# Designing a minibinder against an S24/S26 peptidase domain

The target is a Peptidase S24/S26A/S26B/S26C domain-containing protein, possibly just one domain of it. The site covers an exposed strand, a neighbouring helix rich in basic residues, and the C-terminal strand. Structures and binding changes here all come from computation, and none is measured.

Target: MTMIERLDIEASAGNGALVDNEQALDFVAFQTRWLRRKGINPAAVRLLNIRGDSMEPTIRDGDIALVDTSIDDIIDNAIYVLVVGNRLLIKRIHILMSGALRLISDNALYPHEDVPASEAEFVRVSGRVVWFGRSI

Starting binder: ELERYFEAEDGEDPYIIYGNLEYRRRDGRLRRSLSVFIPEDVEDLEEARREARAVVEEFRREVEAEEAAEQ

Backbone model:
Amino acid sequence: MTMIERLDIEASAGNGALVDNEQALDFVAFQTRWLRRKGINPAAVRLLNIRGDSMEPTIRDGDIALVDTSIDDIIDNAIYVLVVGNRLLIKRIHILMSGALRLISDNALYPHEDVPASEAEFVRVSGRVVWFGRSI
Amino acid sequence: ELERYFEAEDGEDPYIIYGNLEYRRRDGRLRRSLSVFIPEDVEDLEEARREARAVVEEFRREVEAEEAAEQ
Repeated sequence: MTMIERLDIEASAGNGALVDNEQALDFVAFQTRWLRRKGINPAAVRLLNIRGDSMEPTIRDGDIALVDTSIDDIIDNAIYVLVVGNRLLIKRIHILMSGALRLISDNALYPHEDVPASEAEFVRVSGRVVWFGRSI
Repeated sequence: ELERYFEAEDGEDPYIIYGNLEYRRRDGRLRRSLSVFIPEDVEDLEEARREARAVVEEFRREVEAEEAAEQ
């Protein structure tokens, strides 16, 4: 079993990043063999409890997400945890032909936001969502 | 200090929560917490459940030993 730190988005946002606590107290265990089979890095993965509906129907309120915090490269159509000011956001990123980044909420009720190519390098990535599942 | 265990019923859920164990200080602050998640696509569910039971017991022993040492 691999022990994965469970992080709170609101507490992490206060620090402006999704970072480890030196005094990590809340853990979720997953079978190490399962993580390896999924290609999930056990050393860098953290767990988030999802709140809100901005990524519905893909990720729903109450779901859990596994985030690889060692990944900061942006690939097309992947889901990321981003730092904007003192907030953490979960967005799908589409890379436009211009080099601009389209930050997408999968819920159509939330408008997308484009970051111009000249500002794309300043988009702060805390990690990539590599798996998600529903908690009961 | 609070202790909880539960197991999800069968269904379309992508994982089963095997157990949840919380220890809290008298002021309500979280001291330690462990949950064990068993995804539905594990290769051997009975093996995964045995591993889950073992890690919960080890965690319980560790926290109780730490608490005794702080007394």

The binder's second strand pairs its backbone with target L25, F27 and A29, while its first strand lies against target G133 to I136. The loop after the second strand meets target W34, R37 and K38. Every swap is in the binder, and each design is built on and compared with the running best, initially the starting sequence.

## The helix-facing loop and the strands

E43->D with A52->L lowers predicted affinity. The shorter acid gives up the salt bridge to target R37. The leucine, in the binder's helix, reaches target M1 and A29, but binder V36 loses its hold on both, which suggests crowding.

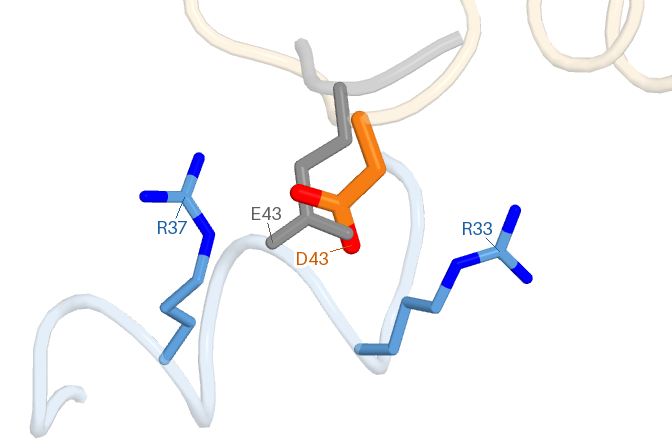
E43->D near target R33 and R37, with the old side chain gray, the new one orange and target residues blue. Here and below, any dashes link polar atoms that lie close in one sampled model; the text follows the consensus of the predictions, so the two can differ.

Y15->A with L34->S also has a negative predicted effect. The tyrosine lay against target I64 and G133 to S135, with hydrogen bonds to the backbone there, and alanine keeps none of this. Serine only grazes target M3 and F27, where leucine fitted snugly. Either loss of nonpolar surface could be responsible.

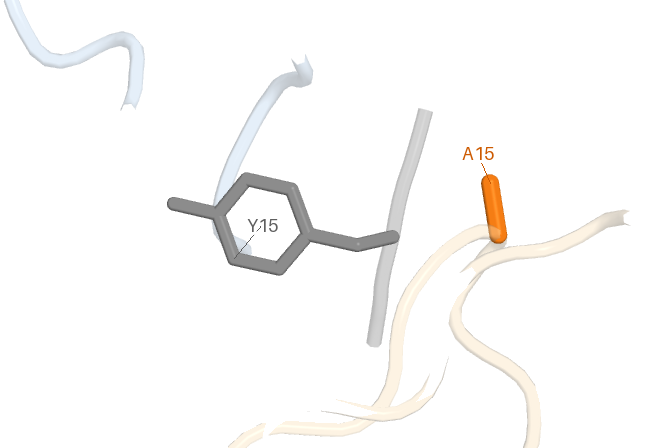
Y15->A, with the old binder overlaid on the new pose and no target residue near enough to draw.

With D41->N and E43->R, predicted affinity falls. Binder D41 had hydrogen bonds to target W34 and R37 and a salt bridge to K38. Neither new residue holds a lasting contact, plausibly because the loop has lost two negative charges facing a basic helix.

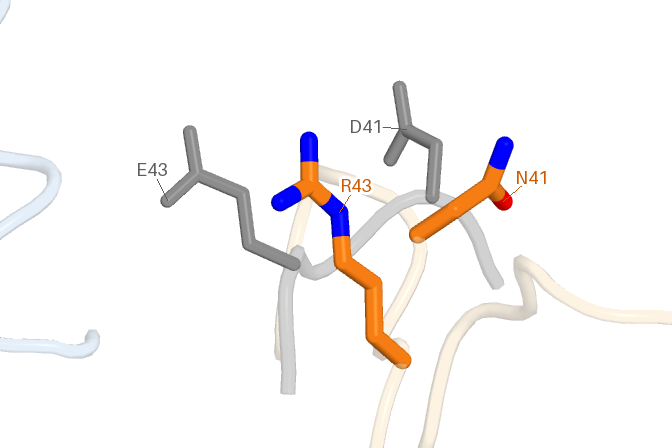
D41->N and E43->R, with the old binder overlaid on the new pose and no target residue in drawing range.

A8->Y with I17->F leaves predicted affinity about level. Both original residues touched target I136, the isoleucine only faintly, and neither aromatic ring finds a stable partner.

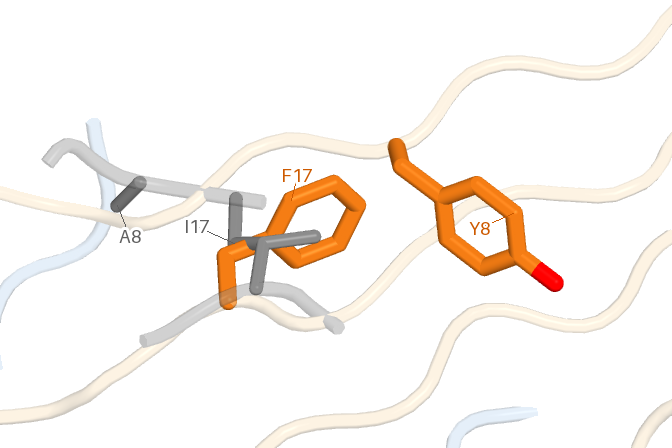
A8->Y and I17->F, with the old binder superposed on the new pose and no target residue close enough to show.

A8->W with F59->M is similarly neutral in the prediction. Position 8 again leaves target I136, so that contact seems dispensable. Methionine brushes target M3 much as phenylalanine did.

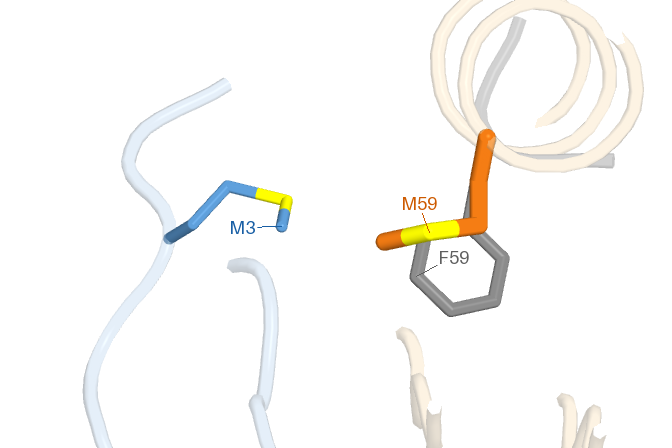
F59->M beside target M3.

For S35->D with A52->D, the predicted effect is strongly negative, and no reliable bound arrangement emerges. Binder S35 sat in the paired strand, against target V28 and hydrogen-bonded to R6. Aspartate is a poor strand former, and a charge at 52 may not suit nearby target M1, but both explanations are guesses.

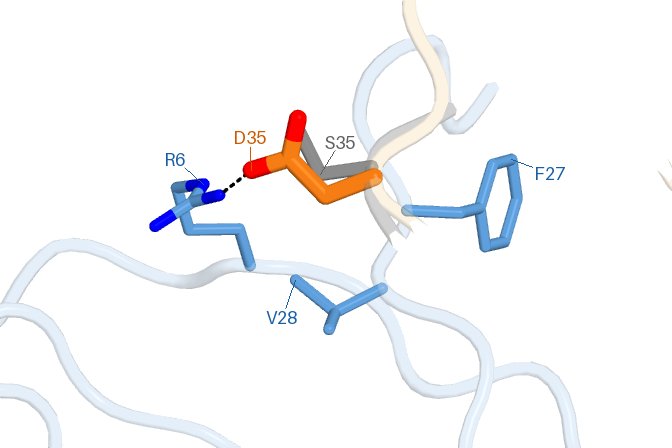
S35->D with target R6, F27 and V28.

S35->E with V42->F reduces predicted affinity. Glutamate keeps the backbone pairing and forms a salt bridge with target R6, but loses the V28 contact. Phenylalanine rests on target Q31 instead of W34, and the binder shifts. The new salt bridge apparently cannot offset the disturbed fit.

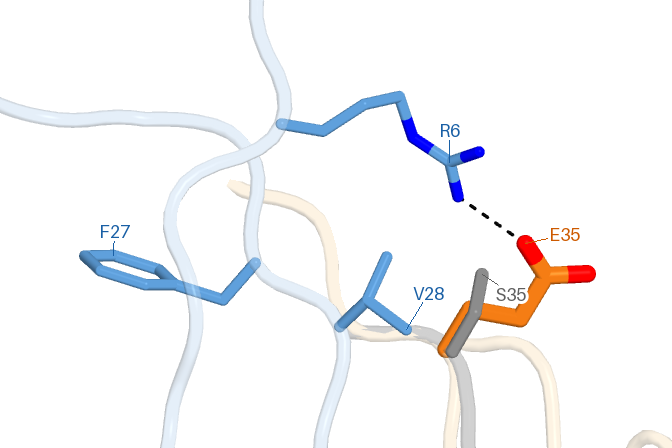
S35->E with target R6, F27 and V28.

Predicted affinity also drops with A8->T and V42->E. Threonine loses target I136, while glutamate leaves target W34 and only skims Q31 and R37. Since other designs tolerate losing the position 8 contact, removing a nonpolar partner from the tryptophan is the likelier cause.

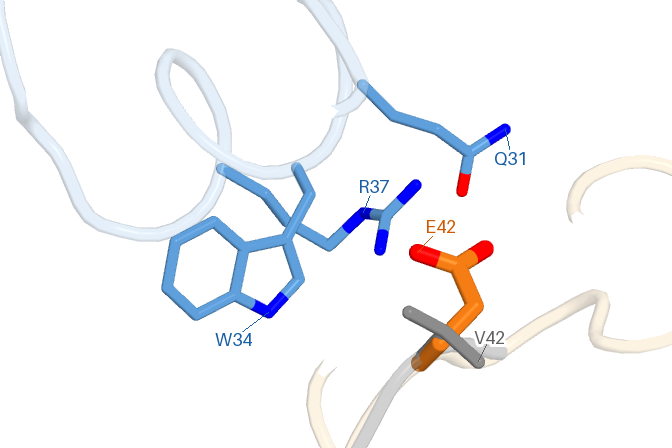
V42->E among target Q31, W34 and R37.

R31->P with E47->I has a negative predicted effect. Isoleucine cannot replace the salt bridge to target R33. Proline grazes target L25 just as arginine did, but may distort the binder's strand, since binder S33 slips off target D26.

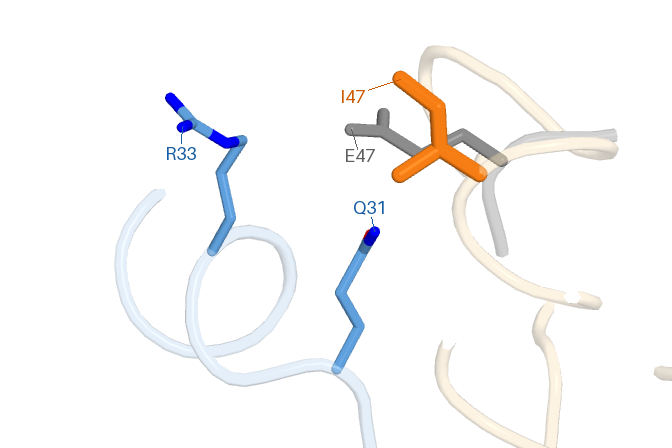
E47->I near target Q31 and R33.

V42->W with V55->L lowers predicted affinity, and the binder's placement becomes uncertain. The valines sat against target W34 and M1, respectively. Larger side chains may not fit, though there are no trustworthy new contacts to confirm this.

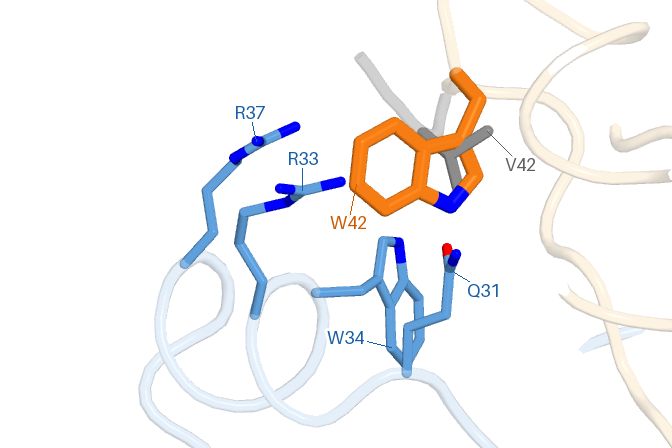
V42->W with target Q31, R33, W34 and R37.

## Around the target's C-terminal strand

Y15->D with A65->E makes little difference to predicted affinity. Aspartate loses all the tyrosine's contacts with target I64 and G133 to S135, and position 65 stays clear of the target. The contacts don't explain why this costs so little.

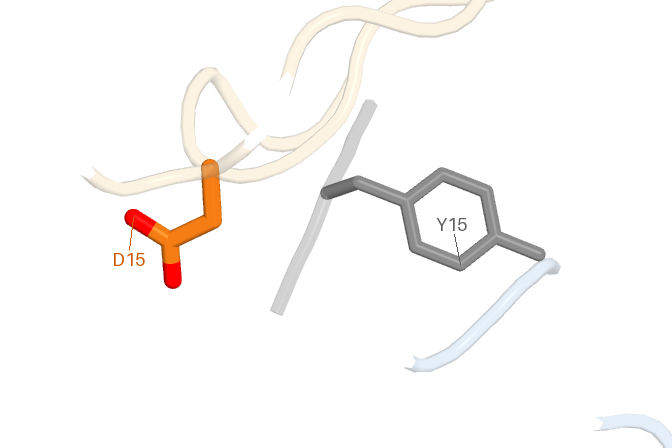
Y15->D, with the old binder overlaid on the new pose and no target residue near enough to draw.

With D10->R and E12->G, predicted affinity rises, and this becomes the running best. Neither position had a lasting contact before. Now binder R10 makes a backbone hydrogen bond to target R134, and G12 lightly approaches target T58 and F132 to R134. Binder D13 also settles against target W131, hydrogen-bonds to it, and pairs backbones with F132. Glycine's flexibility may let the loop lie closer, but the two swaps share the credit.

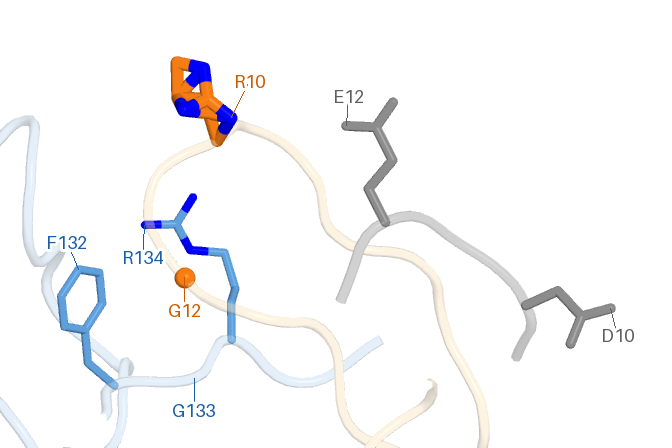
D10->R and E12->G by target F132, G133 and R134, with the old binder overlaid on the new pose.

G19->D with E43->R has a large positive predicted effect, and both swaps join the running best. Position 19 has no steady target contact before or after. Binder R43 still lies against target R37, but puts like charges together where there was a salt bridge. Elsewhere, binder S35 regains target V28 and binder E47 hydrogen-bonds to target Q31. These changes hardly explain so large a gain, and E43->R was also in an earlier design that fared worse, so arginine cannot take the credit alone.

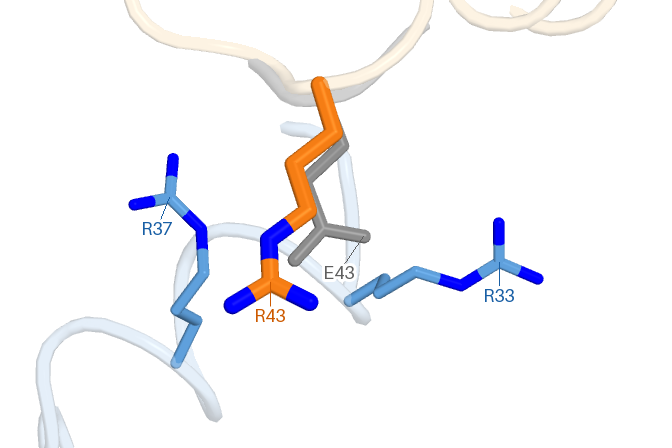
E43->R near target R33 and R37.

I16->R with E67->A leaves predicted affinity essentially unchanged. Arginine rests on target I136 as isoleucine did, probably using the nonpolar stem of its side chain. Position 67 remains away from the interface.

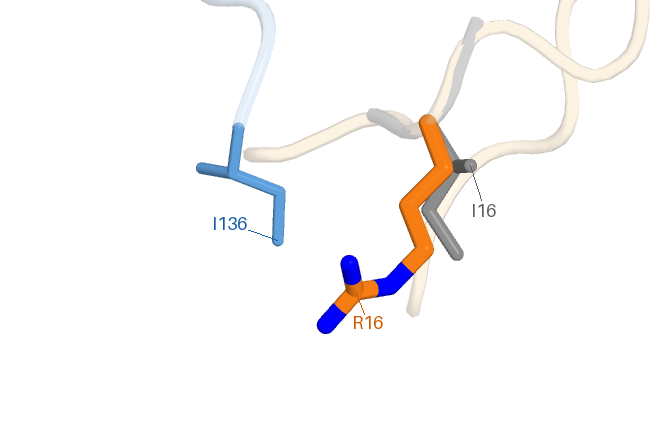
I16->R beside target I136.

Y15->D with I16->S sends predicted affinity sharply down. By now binder Y15 pairs backbones with target R134 and I136, besides covering I64. Both swapped positions lose contact, binder D13 leaves target W131, and the pose moves. Y15->D was tolerated earlier, so the damage may come from losing both side chains together, or from greater reliance on this strand in the running best.

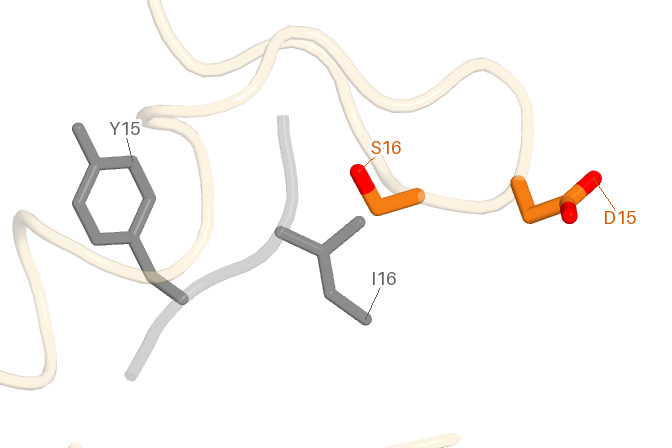
Y15->D and I16->S, with the old binder overlaid on the new pose and no target residue in drawing range.

The predicted effect of D13->V with Y15->T is negative. Valine loses the contacts with target W131, F132 and R134, and threonine merely brushes W131. The binder shifts, bringing its own R4 and Y5 onto the area, apparently without making up the loss. Both new residues favor strands, so that tendency alone seems insufficient.

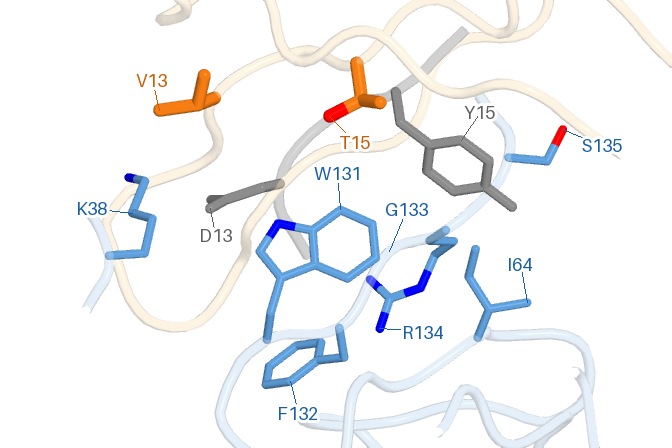
D13->V and Y15->T with target K38, I64 and W131 to S135.

## The interface rim and the second strand

E40->K with E47->R barely moves predicted affinity. Lysine loosens the contact with target I136. Arginine gives up the hydrogen bond to target Q31 and the salt bridge to R33, leaving two positive charges close together. That salt bridge therefore looks optional here, and its loss may not explain the earlier E47->I design.

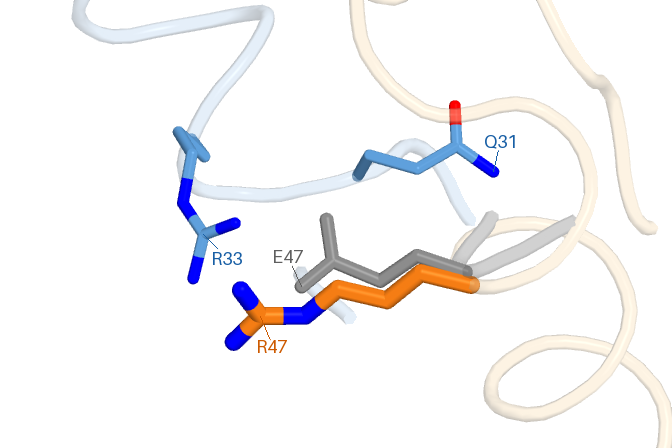
E47->R near target Q31 and R33.

With P14->G and I16->T, predicted affinity declines. Threonine keeps the contact with target I136, but glycine only grazes I136 and R134. Losing proline's ring and rigidity is a plausible cause, although the smaller residue at 16 may contribute.

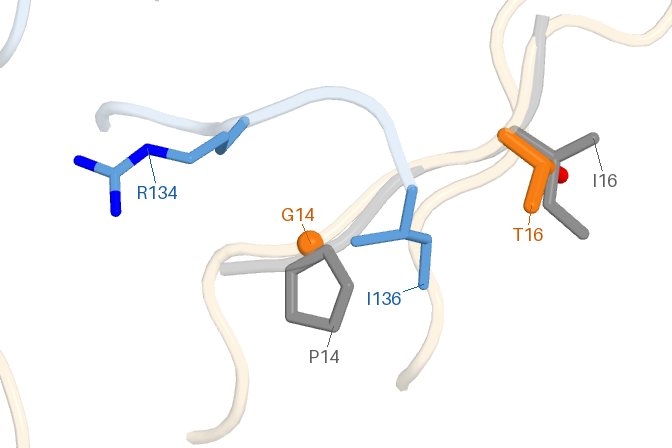
P14->G and I16->T beside target R134 and I136.

L30->F with P39->Q produces a steep fall in predicted affinity. Position 30 trades faint contacts with target L25 and D26 for one with Q23. Glutamine stays on target W34 and adds hydrogen bonds to Q31 and R37, but leaves target F30. The pose shifts, and binder D41 loses its hydrogen bonds to target W34 and R37. Proline probably both fills this aromatic corner and positions the following loop.

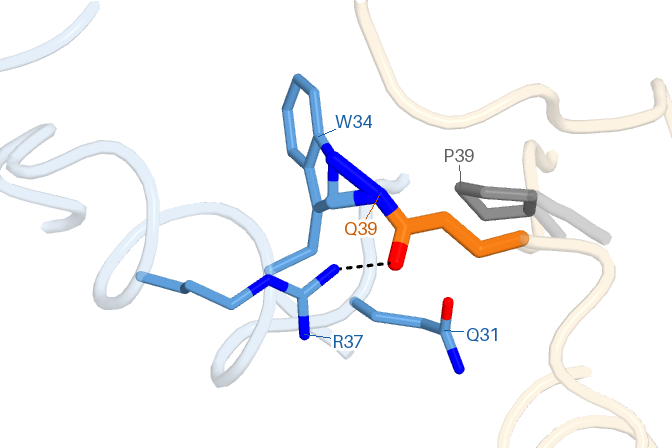
P39->Q among target Q31, W34 and R37, with the old binder overlaid on the new pose.

## What this target wants

The best design overall carries D10->R, E12->G, G19->D and E43->R. Its predicted affinity is far above that of the start, and its interface is modelled with confidence.

Final binder: ELERYFEAERGGDPYIIYDNLEYRRRDGRLRRSLSVFIPEDVRDLEEARREARAVVEEFRREVEAEEAAEQ

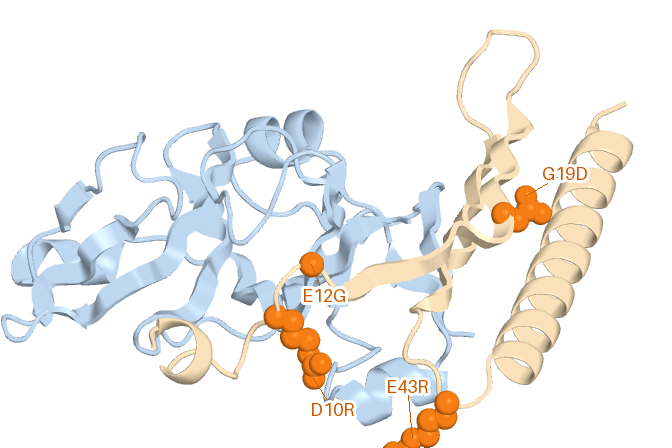
The final complex, with the target pale blue, the binder pale orange and side chains that differ from the start as orange spheres.

Because the swaps come in pairs, preferences at single positions remain inferences. The predictions favor backbone pairing with both target strands. On the binder's second strand, that means a small polar S35 for target R6, nonpolar L34 for target M3 and F27, and P39 for target F30 and W34. Binder F37, never varied, covers target V28, F30, L47 and I64.

Along the first strand, they favor the R10 and G12 loop, D13 hydrogen-bonding to target W131, a rigid P14 and an aromatic Y15. Position 16 seems to need enough carbon chain to cover target I136. Facing the target's helix, they favor an acidic D41 and a compact, nonpolar V42, while binder positions 43 and 47 can tolerate either charge, depending on the accompanying swaps.

The predictions argue against acids at binder position 35, bulk or charge at 42, replacing alanine at 52 with leucine or aspartate, and shrinking 15 and 16 together. They also discourage trading a well-fitted nonpolar contact for extra hydrogen bonds or salt bridges when the trade shifts the binder.